# An antibody Fv against a cyanobacterial transcriptional regulator

The surface this antibody covers on its target, a transcriptional regulator from Cyanophyceae, spans helices, strands and connecting loops and is rich in charged side chains. All structures and binding effects described here come from prediction rather than measurement.

Target: MVTQMRPDHNAKNDSRDLIPIFSDCLGCKWTVNMLLCISEGINRPGTLLKNNPGLTTKVLNECLGRLIDYKILQKLTYPEIPPRVEYRLTNFGQELMRILLKIKELQDEFEHLSQS

Starting design: VH: DVQLQESGPSLVKPSQTLSLTCSVTGDSIRRNDWSWIRKFPGNRLEYMGYVDDDGDSYYNPSLKSRISITRDTSKNQYYLDLNSVTTEDTATYYCANKGLRYWGQGTLVTVSA VL: DIVLTQSPATLSVTPGNSVSLSCRASQSIGRYLHWYQQKSHESPRLLIKYARILMSGIPSRFSGSGSGTDFTLSINSVETEDFGMYFCQQDENKILTFGGGTKLEIK

In silico complex, binder last:
Amino acid sequence: MVTQMRPDHNAKNDSRDLIPIFSDCLGCKWTVNMLLCISEGINRPGTLLKNNPGLTTKVLNECLGRLIDYKILQKLTYPEIPPRVEYRLTNFGQELMRILLKIKELQDEFEHLSQS
Amino acid sequence: DVQLQESGPSLVKPSQTLSLTCSVTGDSIRRNDWSWIRKFPGNRLEYMGYVDDDGDSYYNPSLKSRISITRDTSKNQYYLDLNSVTTEDTATYYCANKGLRYWGQGTLVTVSA
Amino acid sequence: DIVLTQSPATLSVTPGNSVSLSCRASQSIGRYLHWYQQKSHESPRLLIKYARILMSGIPSRFSGSGSGTDFTLSINSVETEDFGMYFCQQDENKILTFGGGTKLEIK
């Protein structure tokens, strides 16, 4: 068996699998727009909710938590006056965003072709 | 599309307060954080500060005691007040979102006796 | 404050040639470096986010590279519409700063 030749079965190997990460991100209807928002400076929980109609605080927190676990986002806590929480793209998240921008460009091209 | 438009006086006397309005169309002001930037003669840009989605404001330390950025969500506008201006505050003033993706056209404000 | 130093201050180029514009940060800012174009009597236009991500609608002749302290904006085969000011900007911390700009002008 191929898997029997690999002694490492711990959680660290699971965190490096890109296919499950992309599947989870593409399968969640909120993820793409949340990442686009964050890349444009809409990076606070309140503004993320306002820019994603139908998103609840519970689902927002679950999505942000997964994105942090996947190393796509990092949470910035500013204990200075006034205290605030922000999110920003990690280096890996920036690469994912590059792919998402290309998908957006392709979507725009497809819609143009469909409307002429 | 989000559009921003600055308005206010083009001439202000020293020691007075410079007051500008940014009118936002194409989106609700509550959905973003909103900033002011200025461009001095000689093309130097300075980030002045922003107001967030809760109405709290954050300022460049260089302007701390002189600046106020506020908003009015019912008018979909936000504002800059800069107190005790001098000729060194002569600049083109821009409104923009915090991510600096959307910019107004800019308005030149001259501070002169 | 994080100081961004852009060089050269002015770059003269014949259309069709390629150029590189430099931005250097006084401390490491990772990839939290963004590039803007500003033509006369216009507002700044965002070209590149996060050092290397080309924004939608920006021609593919523009590209960015770098990480840490040294960053480059490249324009492959400059067109007449590309002349103007170019600024780098960082948001690694809460005090956003801009570079002094590079003027790209016709030779």

Numbering runs sequentially along each chain. Antibody residues are marked VH or VL, and unmarked residues belong to the target. Each mutant is made from the running best and compared with it.

1. The first mutant combines VH G99A with VL R31K/L54Y. VH G99 grazes E40 and G41, VL R31 rests against N91 and forms a salt bridge with E95, and VL L54 has no lasting contact. The combination is predicted to bind far worse. It cannot be placed reliably on the target, and no single edit can be blamed.

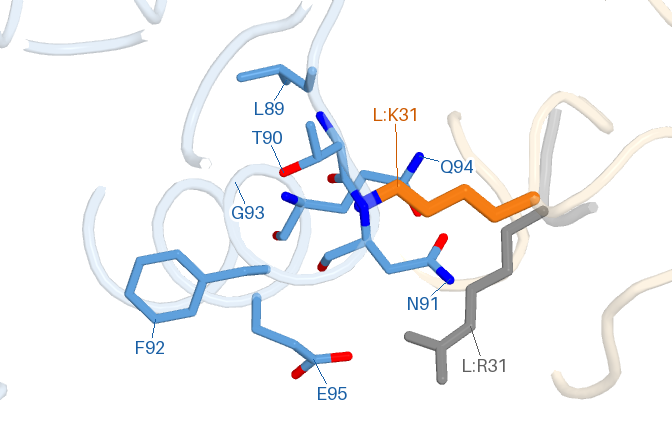
VL R31K near N91, Q94 and E95, laid onto the earlier pose, with the old side chain gray, the new one orange and target residues blue. In every panel, a dashed line is a polar contact in that particular model; only those that persist from model to model count as bonds in the text.

2. VH D54S/Y58S is paired with VL Y50L. VH D54 forms a salt bridge with R44, VH Y58 lies against R84 and hydrogen-bonds to it, and VL Y50 nestles among S39, L89 and Q94. This mutant is expected to be a much weaker binder. Its position is uncertain, and any of these losses could be responsible.

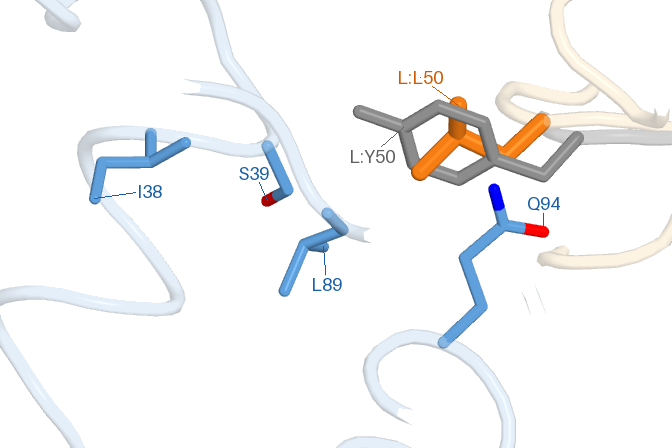
VL Y50L with I38, S39, L89 and Q94.

3. VH Y50F removes the hydroxyl from a CDR-H2 tyrosine that hydrogen-bonds to R84. The edit is predicted to be helpful and enters the running best. The phenylalanine lies against R84, and a salt bridge appears between VH R101 and E40. An aromatic ring seems sufficient beside this arginine, though the gain may arise elsewhere in the interface.

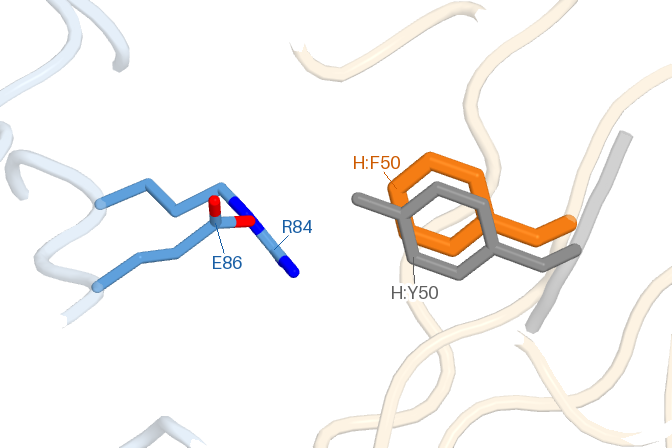
VH Y50F with R84 and E86.

4. VL Y50L, now alone, puts leucine in place of the ring that meets S39, L89 and Q94. It is predicted to diminish binding sharply, and no dependable arrangement of the complex emerges. Hydrophobicity alone apparently cannot replace tyrosine, and this edit could account for the result of mutant 2.

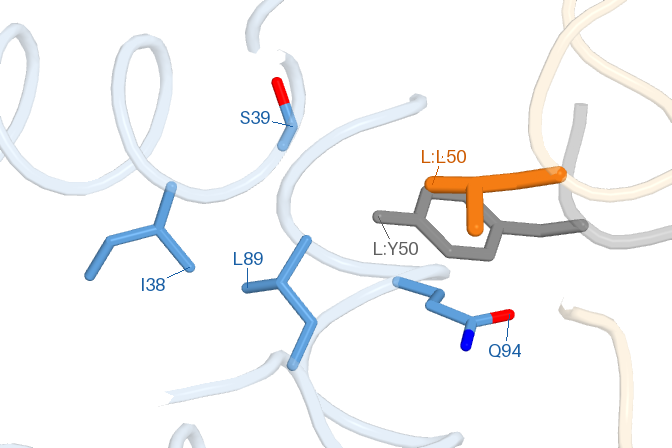
VL Y50L beside I38, S39, L89 and Q94.

5. VL Y50H offers a smaller, more polar ring to the same patch of S39, L89 and Q94. The mutant is predicted to bind far worse, again without a trustworthy pose. Histidine may cover too little of the surface that tyrosine spans.

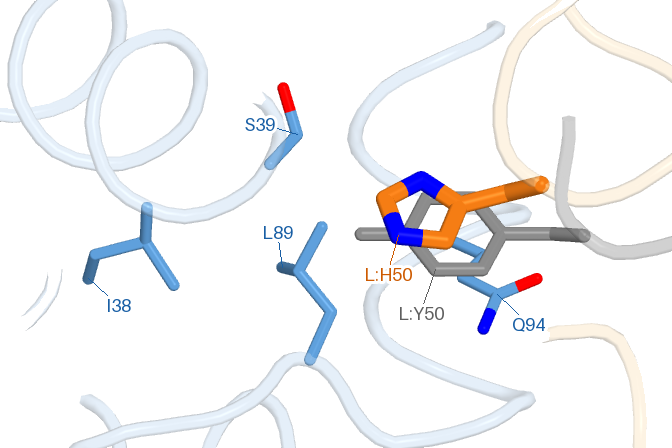
VL Y50H with I38, S39, L89 and Q94.

6. VL E92Q neutralizes a CDR-L3 glutamate that meets R88 through a salt bridge and a backbone hydrogen bond. The edit is predicted to be harmless but brings no gain, so it is not kept. The backbone bond survives while the salt bridge goes, suggesting that the charge is dispensable.

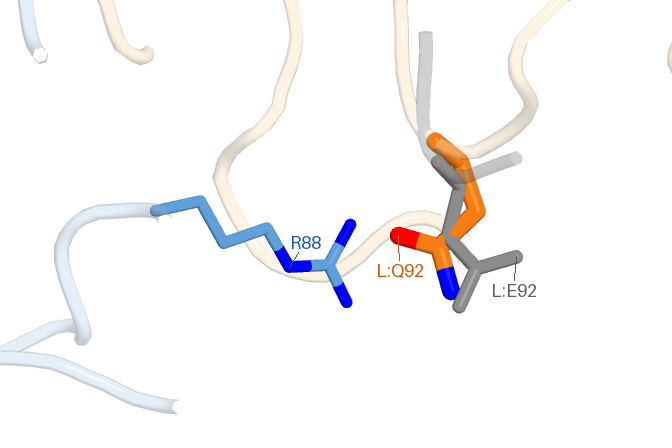
VL E92Q with R88.

7. VL Y50N sets a small amide where tyrosine contacts S39, L89 and Q94. The result is expected to be a weaker binder. The complex still has a defined pose, but asparagine reaches only Q94. Losing contact with S39 and the hydrophobic L89 is the likely cost.

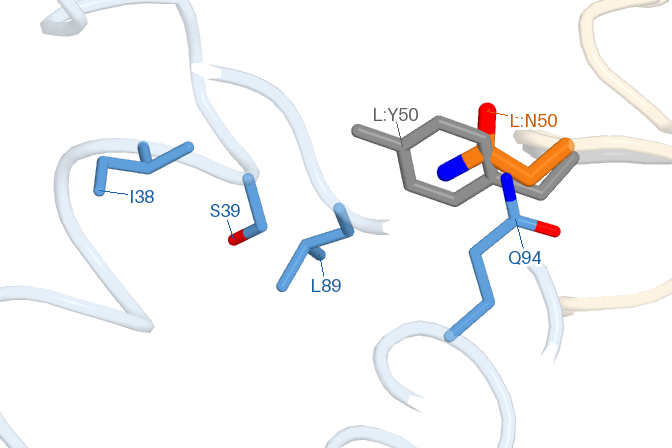
VL Y50N with I38, S39, L89 and Q94.

8. VH D33E lengthens an acid that pairs with R84 and lies near the like-charged E86. Predicted binding is about unchanged, and aspartate stays. Glutamate bridges to both R44 and R84, while VH D52 loses its salt bridge to R84. The acids seem to trade partners without net benefit.

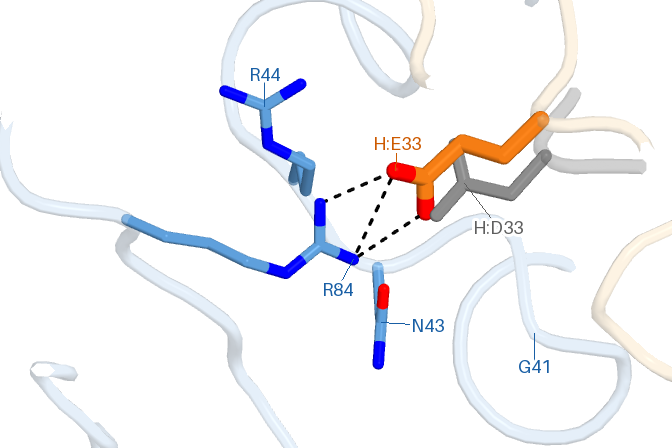
VH D33E with N43, R44 and R84.

9. VH D53A trims an aspartate that touches R44 and T47 and forms a salt bridge with R44. The edit is predicted to be harmless, though no improvement, and is set aside. Alanine only brushes R44, T47 and K50. VH D52 and VH D54 also pair with R44, which probably makes this acid redundant.

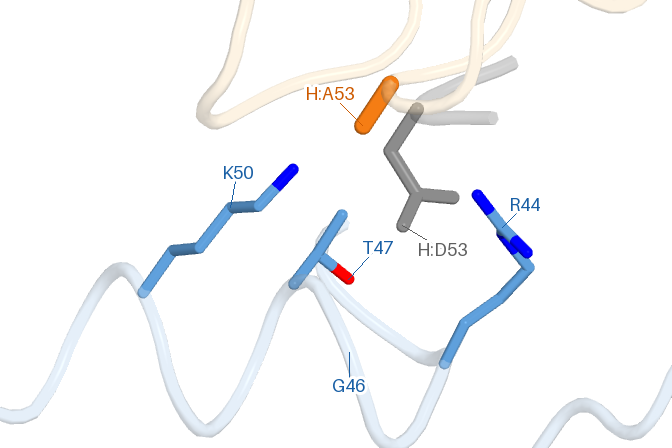
VH D53A with R44, T47 and K50.

10. VL Y50V brings a short, branched side chain to the tyrosine's site against S39, L89 and Q94. It is predicted to be very harmful, leaving the antibody's placement unresolved. Like the other replacements, valine presumably lacks the reach and broad face of tyrosine.

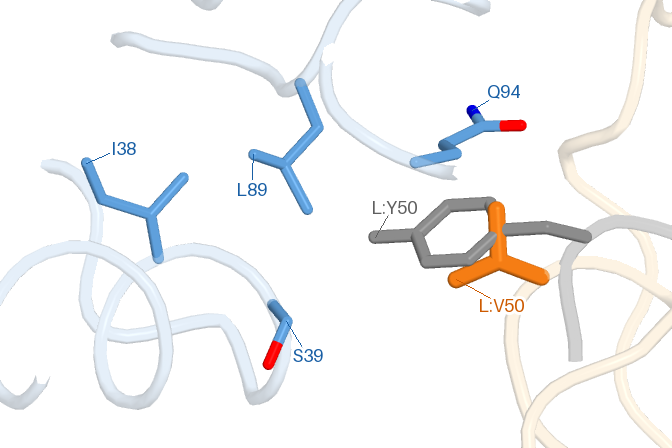
VL Y50V with I38, S39, L89 and Q94.

11. VL Y32D replaces a CDR-L1 tyrosine that lies along R88 and hydrogen-bonds to Q74, R88 and the backbone of L89. The mutant is predicted to bind worse. Aspartate forms a salt bridge with R88 but gives up the other contacts. Complementary charge appears to be poor compensation for a ring that supplies both packing and hydrogen bonds.

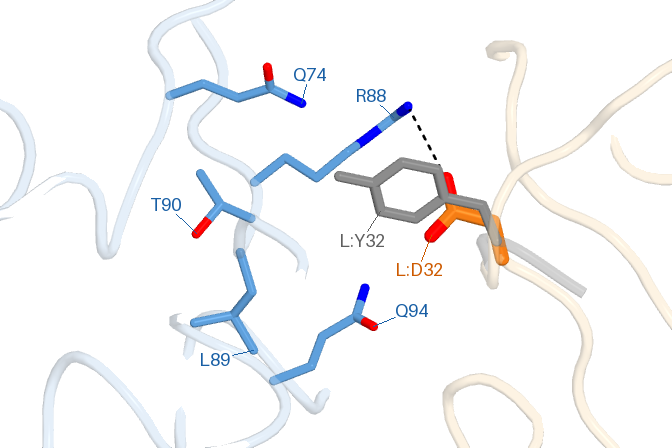
VL Y32D with Q74, R88 and L89.

12. VL R31T shortens and neutralizes the arginine that rests against N91 and pairs with E95. This edit is predicted to boost binding greatly and is carried forward. Threonine hydrogen-bonds to Q94, and VH Y58 gains a hydrogen bond to E80. A compact polar residue may fit against this helix better than a long, flexible cation, even at the price of a salt bridge.

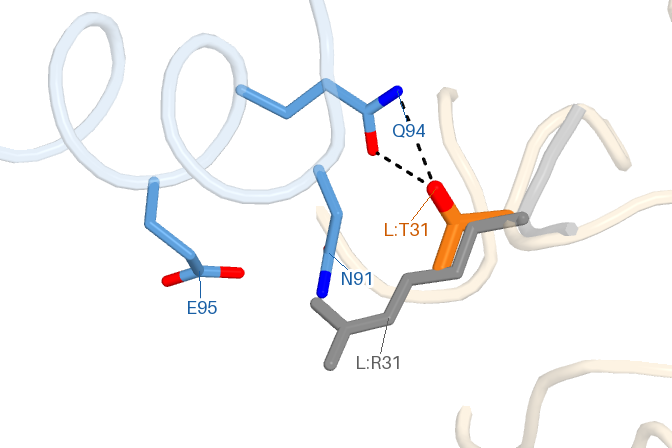
VL R31T with N91, Q94 and E95.

13. VH Y58I is combined with VL Y50H/R52Y. VH Y58 touches and hydrogen-bonds to E80 and R84, VL Y50 meets S39, L89 and Q94, and VL R52 pairs with E95 near R98. Together the edits are predicted to diminish binding. Isoleucine keeps only contact with R84, histidine touches and hydrogen-bonds to Q94 alone, and the new tyrosine hydrogen-bonds to E95. Given mutant 5, the histidine is a suspect, but the other edits may contribute.

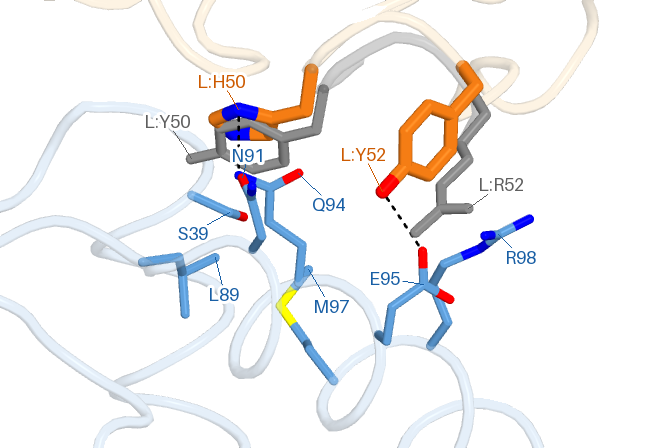
VL Y50H/R52Y with S39, L89, Q94, E95 and R98.

14. VH R30I/R31K accompanies VL K94R. VH R30 sits near the like-charged K50, and VH R31 touches and hydrogen-bonds to K50 and N51. VL K94 lies against Y78 and pairs with E80, close to R84. The mutant is expected to be a stronger binder and becomes the running best. Isoleucine now leans on K50, VH K31 keeps most of the arginine's contacts, and VL R94 has the same partners as the lysine. Relief of repulsion at K50 is a plausible cause, although no edit is tested alone.

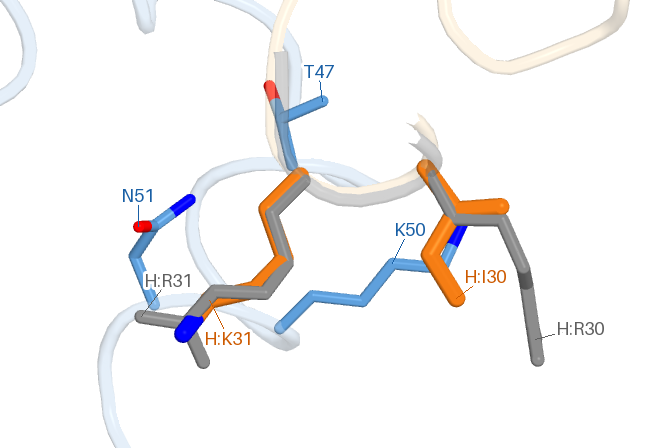
VH R30I/R31K with T47, K50 and N51.

15. VH F50Y restores the hydroxyl to the ring lying against R84. Binding is predicted to stay about the same, and phenylalanine is retained. The hydrogen bond to R84 returns without evident benefit. The advantage seen in mutant 3 therefore seems to depend on the surrounding sequence.

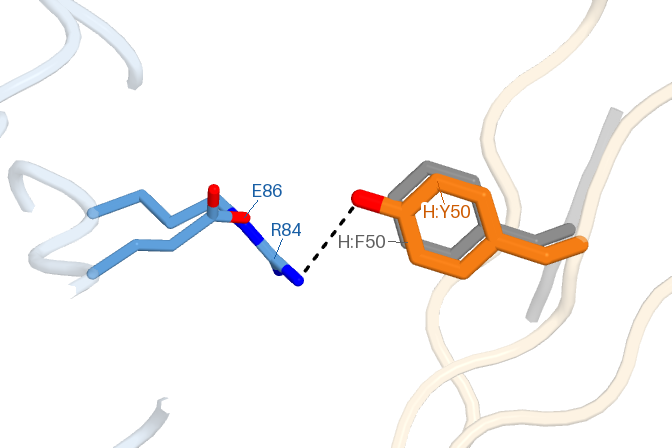
VH F50Y with R84 and E86.

16. VH D53E extends the acid that pairs with R44 and touches T47. The edit is predicted to be harmless, with no advantage, and is not adopted. Glutamate keeps the salt bridge, lies against R44, G46 and T47, and hydrogen-bonds to the side chain and backbone of T47. Since alanine also makes little difference, contacts from this position appear to contribute little.

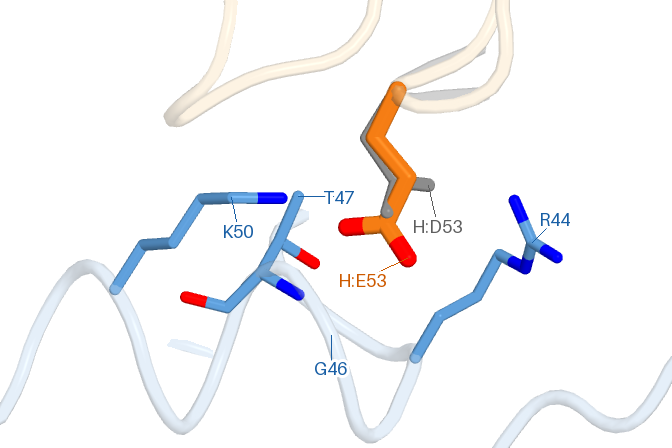
VH D53E with R44, G46 and T47.

17. VH N32D adds a charge to the CDR-H1 residue resting against I42. The mutant is predicted to bind about equally well, so asparagine remains. Aspartate preserves the I42 contact, probably because its shape is so similar, while VH N97 loses a hydrogen bond to the E40 backbone.

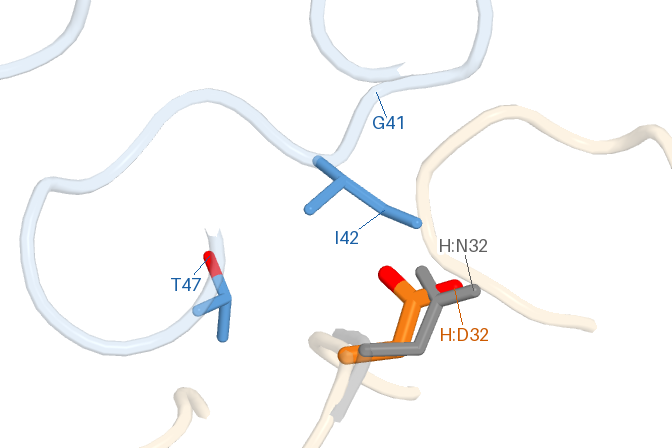
VH N32D with G41, I42 and T47.

The best design overall is mutant 14, which carries VH R30I/R31K/Y50F and VL R31T/K94R. It has a confidently modelled interface and is predicted to bind far better than the starting design.

Final design: VH: DVQLQESGPSLVKPSQTLSLTCSVTGDSIIKNDWSWIRKFPGNRLEYMGFVDDDGDSYYNPSLKSRISITRDTSKNQYYLDLNSVTTEDTATYYCANKGLRYWGQGTLVTVSA VL: DIVLTQSPATLSVTPGNSVSLSCRASQSIGTYLHWYQQKSHESPRLLIKYARILMSGIPSRFSGSGSGTDFTLSINSVETEDFGMYFCQQDENRILTFGGGTKLEIK

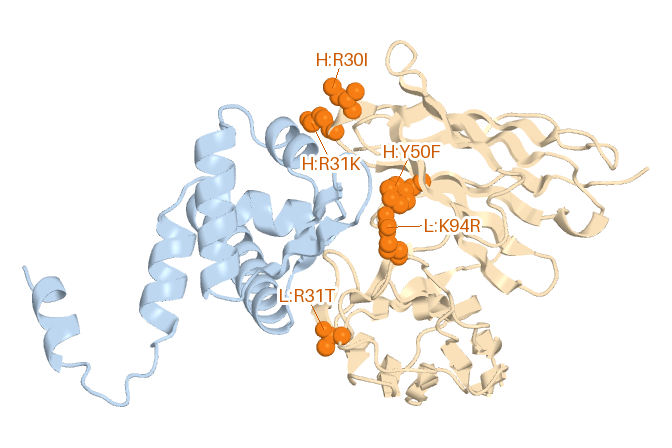
The final complex, with the target pale blue, the antibody pale orange and side chains that differ from the start as orange spheres.

Against this target, the predictions most clearly favor tyrosine at VL 50, spanning S39, L89 and Q94, and tyrosine at VL 32, along R88. Every smaller replacement tried at these positions lowers predicted binding. At VL 31, beside Q94, small, neutral threonine is strongly preferred to arginine.

On the VH side, the modelled interface surrounds R44 and R84 with acids at VH 33, 52, 53 and 54 and sets aromatic rings at VH 50 and 58 against R84. Either phenylalanine or tyrosine serves at VH 50. Isoleucine at VH 30, next to K50, is favored as part of a set with VH K31 and VL R94. VH 53 is permissive, and VH 32, VH 33 and VL 92 tolerate conservative edits. The predictions argue against shrinking the VL tyrosines and against assuming that an added salt bridge or hydrogen bond will improve binding.